The target was a bacterial AtuA-like ferredoxin-fold domain-containing protein.

Target sequence: MRVMLHEVAHCRAGDKGDTSILSLFPFDDRHFADLEREVTTERVREHLAGQVRGEVVRYVLPKLCALQFRCRQALDGGVTTSLALDTHGKGMSSRLLAMEIELSG

Starting nanobody, numbered sequentially along the chain: EVQVVESGGGLVQPGGSLRLSCAASGFTGTFSDSIIGWYRQAPGNQHERVAIIVDDGSTFYPDSVKGRFTISRDNAKNTGYLQMNSLKSEDTAVYYCATVDFPDEDEYEEYWGQGTQVTVSS

All structures and binding outcomes described here were predicted by computation, not measured.

The first design combined Phe102Trp and Asp106Glu in CDR3, and the predicted effect was positive. Tryptophan kept the packing against target Tyr59 and Arg70 and also reached Gln68, plausibly because its larger ring covered more of these strands. Position 106 gave up a salt bridge to target Arg72 but escaped the like charge of Glu55, and its backbone hydrogen-bonded to Tyr59. This design became the parent, the basis for subsequent mutations.

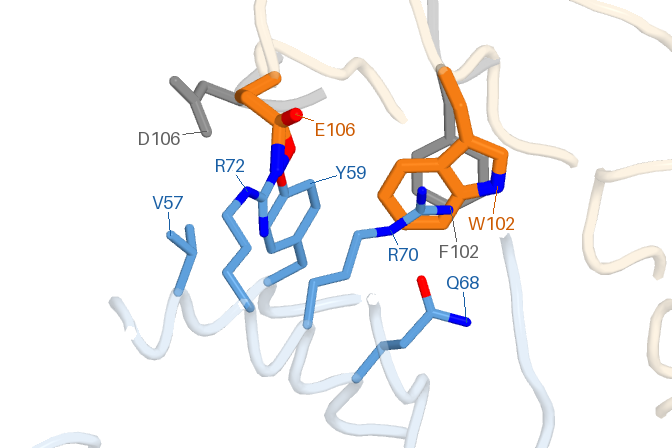
Phe102Trp and Asp106Glu, with old side chains gray, new ones orange, and target Tyr59, Gln68, Arg70 and Arg72 blue. The close-ups each come from a single predicted structure, whose polar contacts are dashed; the discussion ignores those that don't recur across predictions.

Asp56Ser and Phe60Ile, both in CDR2, gave a better predicted binder. Aspartate had only grazed target Arg12 in the parent, whereas serine hydrogen-bonded to the backbone of Ala13. Isoleucine preserved the contacts with target His10 and Phe25 and added Arg12, suggesting that a compact, branched chain fitted here better than a flat ring. Both mutations were carried forward.

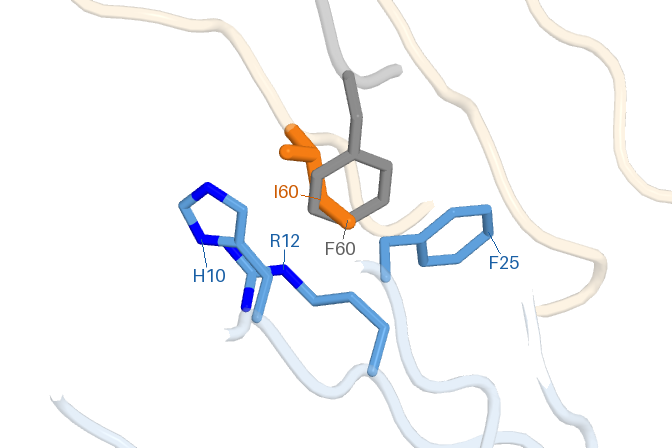
Phe60Ile beside target His10, Arg12 and Phe25.

Pairing Val54Ala in CDR2 with Ala98Ile in CDR3 was predicted to be deleterious. Alanine could not replace valine's packing against target Arg12 and Phe25, and the binder's nearby Ser56 lost its hydrogen bond. Ile98 reached target Lys63 as well as Leu64, but this apparently did not compensate. The parent was kept.

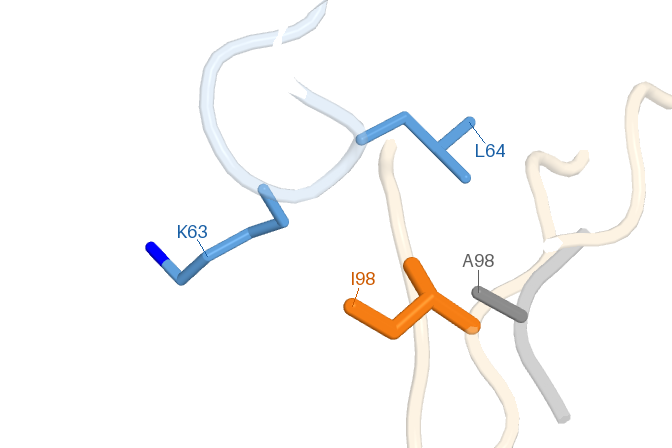
Ala98Ile with target Lys63 and Leu64.

Thr30Asp, Asp55Ser and Glu107Tyr, one in each CDR, were together predicted to be beneficial. None of the new residues made a lasting contact, and of the old ones only Asp55 had brushed the target, at Gly14 and Ile21. Binder Tyr108 gained packing against target Val60, but the contacts otherwise left the gain unexplained. This design became the new parent.

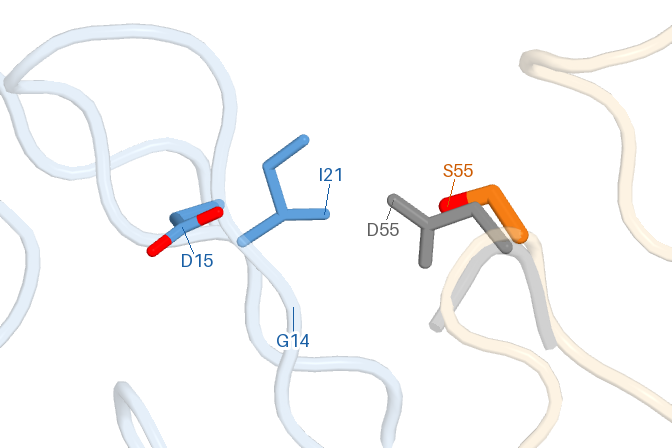
Asp55Ser near target Gly14, Asp15 and Ile21.

For Thr59Ala in CDR2 with Trp102Phe and Asp104Thr in CDR3, the predicted effect was negative. Binder position 59 still hydrogen-bonded to target Arg12 through its backbone, and position 104 had no stable contact before or after. The smaller ring at 102 lost target Leu61 and Gln68, making it the likeliest cause. None of the three was retained.

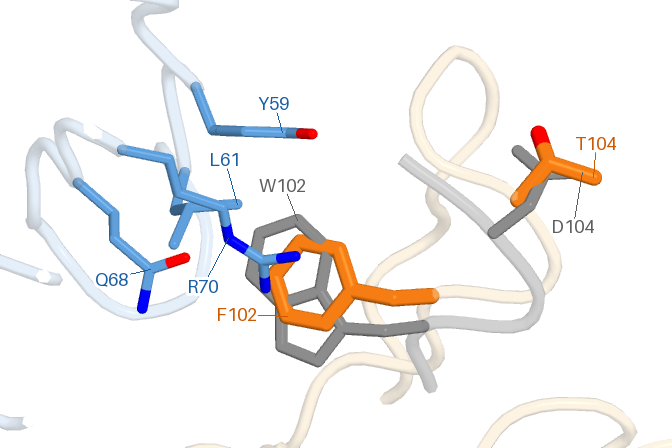
Trp102Phe and Asp104Thr with target Tyr59, Leu61, Gln68 and Arg70.

A design carrying Asp33Trp in CDR1 with Tyr108Asp and Glu110Leu in CDR3 was a far poorer predicted binder and was set aside. It could not be placed reliably on the target, so its contacts were unknown. In the parent, Asp33 paired with target Lys16, while Tyr108 and Glu110 packed along the target's Tyr59 to Leu64 segment and hydrogen-bonded to its backbone. Changing the chemistry of all three probably removed too much support.

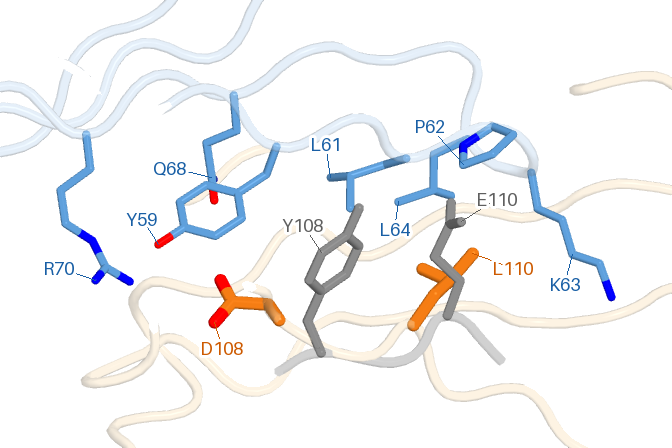
Tyr108Asp and Glu110Leu with target Tyr59, Leu61, Lys63 and Leu64.

The CDR3 mutations Glu105Tyr and Tyr108Lys were predicted to be about neutral, and the parent stood. Tyr105 lost the salt bridge to target Arg72, although its backbone still bonded to Tyr59. Lys108 no longer packed against target Val60 but kept the hydrogen bond to its backbone and the packing against Tyr59 and Leu61. A long hydrocarbon stem ending in a hydrogen-bond donor apparently did much of tyrosine's work.

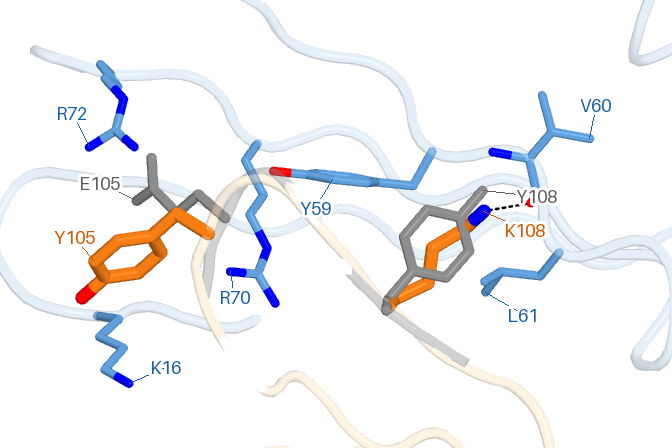
Glu105Tyr and Tyr108Lys alongside target Tyr59, Val60, Leu61 and Arg72.

Ile60Leu in CDR2 with Val100Asp in CDR3 had a strongly negative predicted effect, and neither was kept. Leucine retained target His10 and Phe25 but missed Arg12. Valine had rested against target Leu61 and Leu64; aspartate touched only Leu64, and binder Trp102 also lost part of its packing. Drawing a carboxylate out of water onto a hydrophobic patch is costly, which may explain much of the decline.

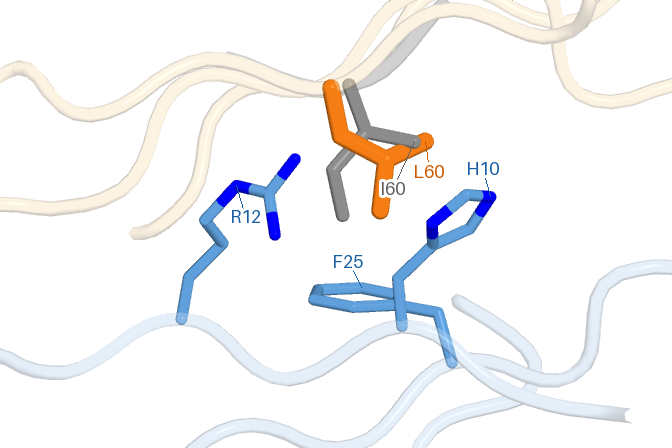
Ile60Leu beside target His10, Arg12 and Phe25.

The combination of Asp33Gln and Ile35Asp in CDR1 with Ile60Glu was predicted to be highly deleterious and was dropped. Gln33 lacked the charge to pair with target Lys16, and Asp35 exchanged hydrophobic packing against target Phe25 and Leu64 for a hydrogen bond to Ser23. Glu60 gained a salt bridge to target Arg12, but the nanobody shifted, and its Val54 and Val100 lost some packing. The new polar contacts seemed a poor trade.

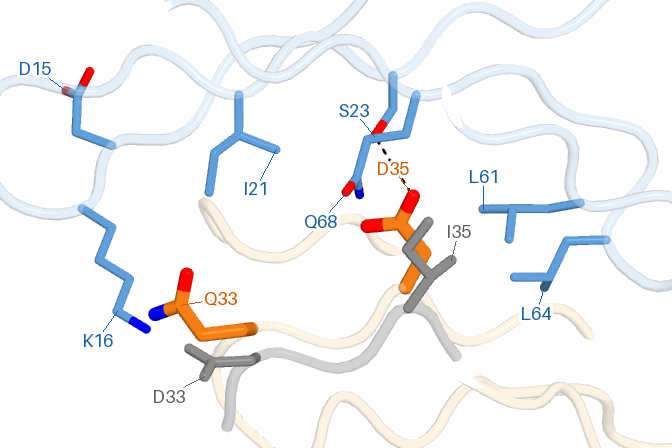
Asp33Gln and Ile35Asp with target Lys16, Ser23, Leu61 and Leu64.

Thr59Pro, Ile60Phe and Trp102Phe produced a much poorer predicted binder, leaving the parent in place. Proline preserved the backbone hydrogen bond to target Arg12. Phe60, however, lost its packing against that arginine, and Phe102 lost target Leu61 and Gln68. Thinner contact in two regions was a plausible cause, though proline's rigidity may have contributed.

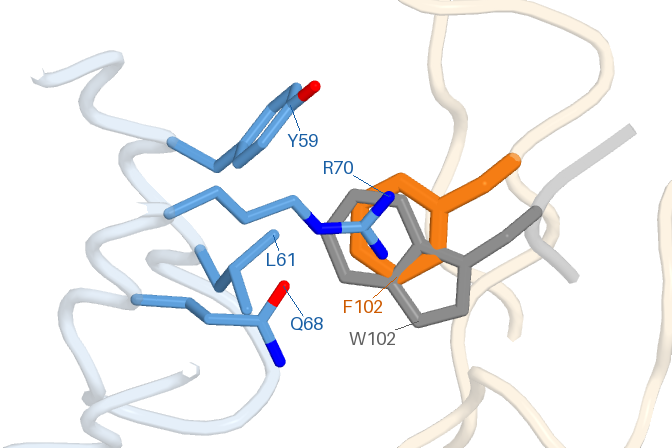
Trp102Phe among target Tyr59, Leu61, Gln68 and Arg70.

With Ser56Asp, Ile60Trp and Ala98Tyr, the predicted effect was strongly negative, and the design was discarded. No dependable model of the complex emerged. In the parent, Ile60 lay against target His10, Arg12 and Phe25, and Ala98 against target Leu64, so large rings may have crowded these sites. Aspartate also removed the hydroxyl of Ser56, the residue that had bonded to target Ala13.

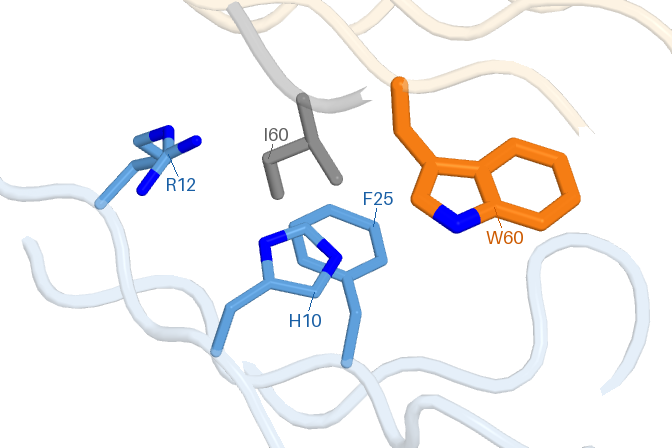
Ile60Trp with target His10, Arg12 and Phe25.

Ser56Val together with Glu110Phe was predicted to be severely deleterious and was not adopted. Val56 touched target Gly14 instead of hydrogen-bonding to Ala13. Phe110 packed along target Leu61 to Leu64, now including Pro62, but could not reproduce glutamate's hydrogen bonds to the backbone of Lys63 and Leu64. Both mutations may have left polar backbone groups covered but without partners.

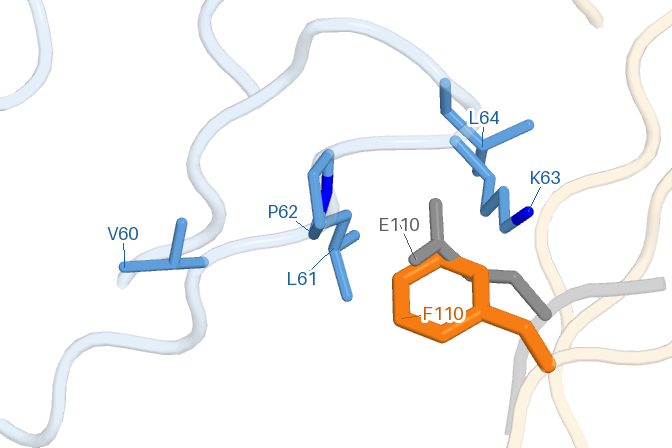
Glu110Phe along target Val60, Leu61, Pro62, Lys63 and Leu64.

Ile35Leu, Ile52Leu and Tyr108Phe, spread over the three CDRs, made a far poorer predicted binder, so the parent remained. Both leucines still met target Phe25, and Leu35 still met target Leu64. Lacking a hydroxyl, Phe108 lost the hydrogen bond to target Val60, along with its packing there. Binder framework residue Arg49 also lost its contacts with target Phe25 and Cys65, so the hydroxyl may not have been the whole explanation.

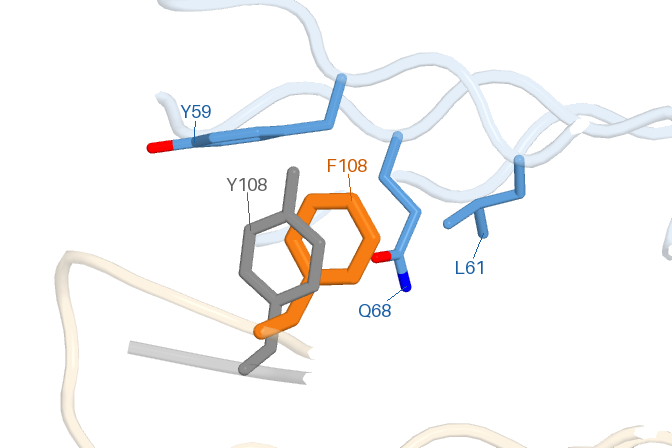
Tyr108Phe near target Tyr59, Leu61 and Gln68, with the parent superimposed on the new pose.

The predicted effect of Ile60Phe, Trp102Phe and Tyr107Glu was strongly negative, and these reversions to starting residues were not kept. Phe60 again missed target Arg12, and Phe102 again missed target Leu61 and Gln68. Position 107 made no persistent contact in either form, so the two phenylalanines offered the more direct explanation.

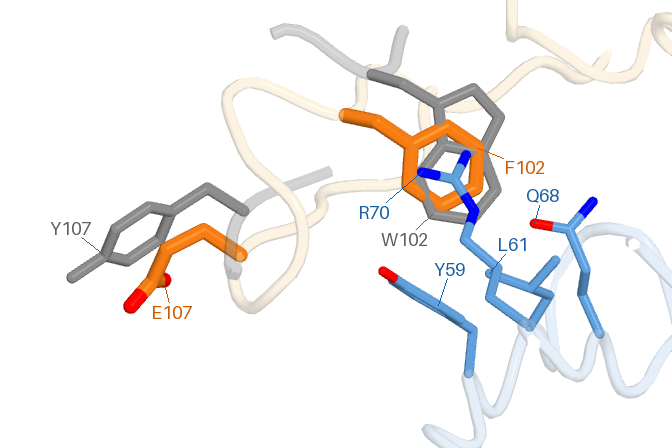
Trp102Phe and Tyr107Glu with target Tyr59, Leu61, Gln68 and Arg70.

Within CDR3, Val100Phe plus Trp102Phe was predicted to be highly deleterious, and the parent was retained. Phe100 kept valine's contacts and added target Tyr59 and Gln68, thereby covering the residues that Phe102 gave up. Yet hydrogen bonds disappeared between binder Arg49 and target Leu64, and between binder Glu105 and target Tyr59. Moving bulk from position 102 to 100 may have disturbed the surrounding fit.

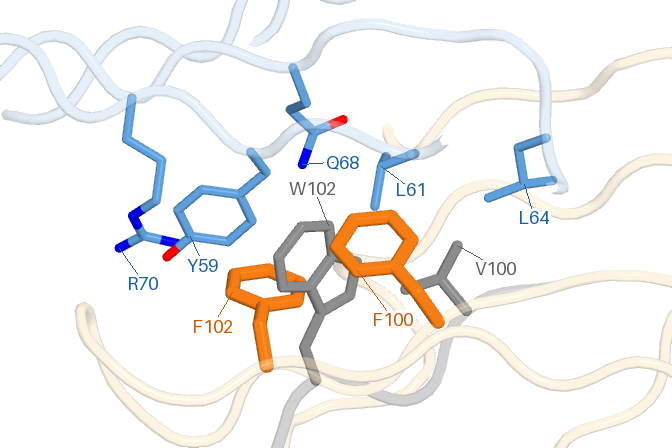
Val100Phe and Trp102Phe with target Tyr59, Leu61, Leu64, Gln68 and Arg70.

Glu105Asp and Glu110Leu yielded a much poorer predicted binder and were not carried forward. Asp105 kept the earlier contacts and added a salt bridge to target Arg70. Leu110, like phenylalanine before it, packed along the target loop without hydrogen-bonding to the backbone of Lys63 and Leu64. The recurring loss suggested that this loop needed a hydrogen-bond acceptor more than extra hydrophobic surface.

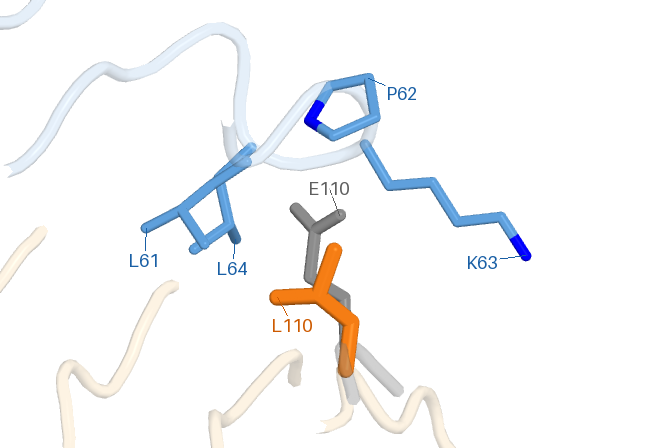
Glu110Leu beside target Leu61, Pro62, Lys63 and Leu64.

Asp33Gly with Glu110Asp had a negative predicted effect, and the parent was unchanged. Glycine abolished the salt bridge to target Lys16, while Asp110 preserved the packing and the hydrogen bonds to target Lys63 and Leu64. The decline was smaller than in designs with a hydrophobic residue at 110, consistent with a role for the carboxylate. The costs of the lost salt bridge and the shorter side chain could not be separated.

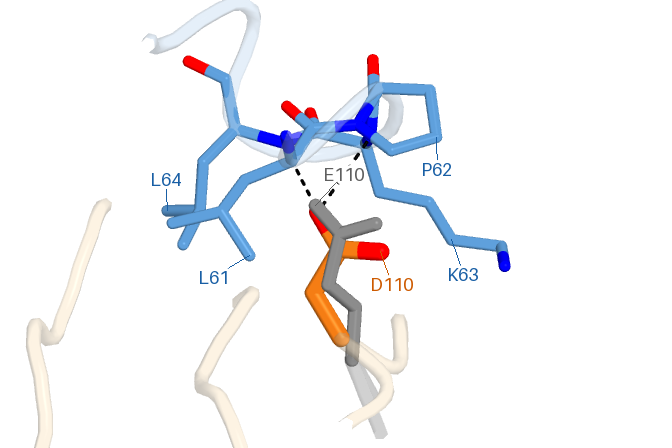
Glu110Asp beside target Leu61, Pro62, Lys63 and Leu64.

The best design overall was the fourth, carrying Thr30Asp, Asp55Ser, Asp56Ser, Phe60Ile, Phe102Trp, Asp106Glu and Glu107Tyr. It was a far better predicted binder than the starting nanobody, and its interface was modelled with confidence.

Final sequence: EVQVVESGGGLVQPGGSLRLSCAASGFTGDFSDSIIGWYRQAPGNQHERVAIIVSSGSTIYPDSVKGRFTISRDNAKNTGYLQMNSLKSEDTAVYYCATVDWPDEEYYEEYWGQGTQVTVSS

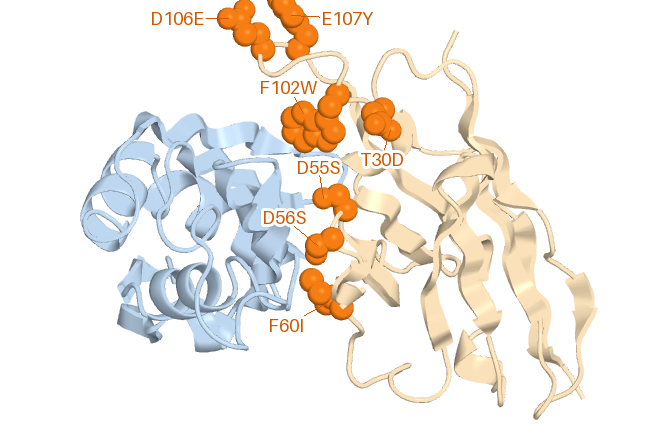
The whole final complex, with the target pale blue, the binder pale orange and side chains that differ from the start shown as orange spheres.

Because mutations were always made in groups, the preferences of single positions remained inferences. The predictions favored compact hydrophobic residues over target Phe25, Leu61 and Leu64, supplied by binder Ile35, Ile52, Val54, Ala98 and Val100. They also favored isoleucine at binder position 60, against target His10, Arg12 and Phe25, and tryptophan at 102, spanning target Tyr59, Leu61, Gln68 and Arg70.

Around this packing, the favored designs gave the target's backbone polar partners: a carboxylate at binder position 110 for Lys63 and Leu64, a donor such as tyrosine or lysine at 108 for Val60, and serine at 56 for Ala13. Binder framework residues Tyr39 and Arg49 also bonded to the target backbone but were never varied. Every design that gave up the salt bridge from Asp33 to target Lys16 was a poorer predicted binder, whereas the one from Glu105 to target Arg72 appeared dispensable. In the binder, the predictions argued against aspartate at 35 or 100, extra bulk at 98 or 100, aromatic rings at 60, smaller side chains at 54 or 102, and trading hydrogen bonds to the target backbone for hydrophobic contact.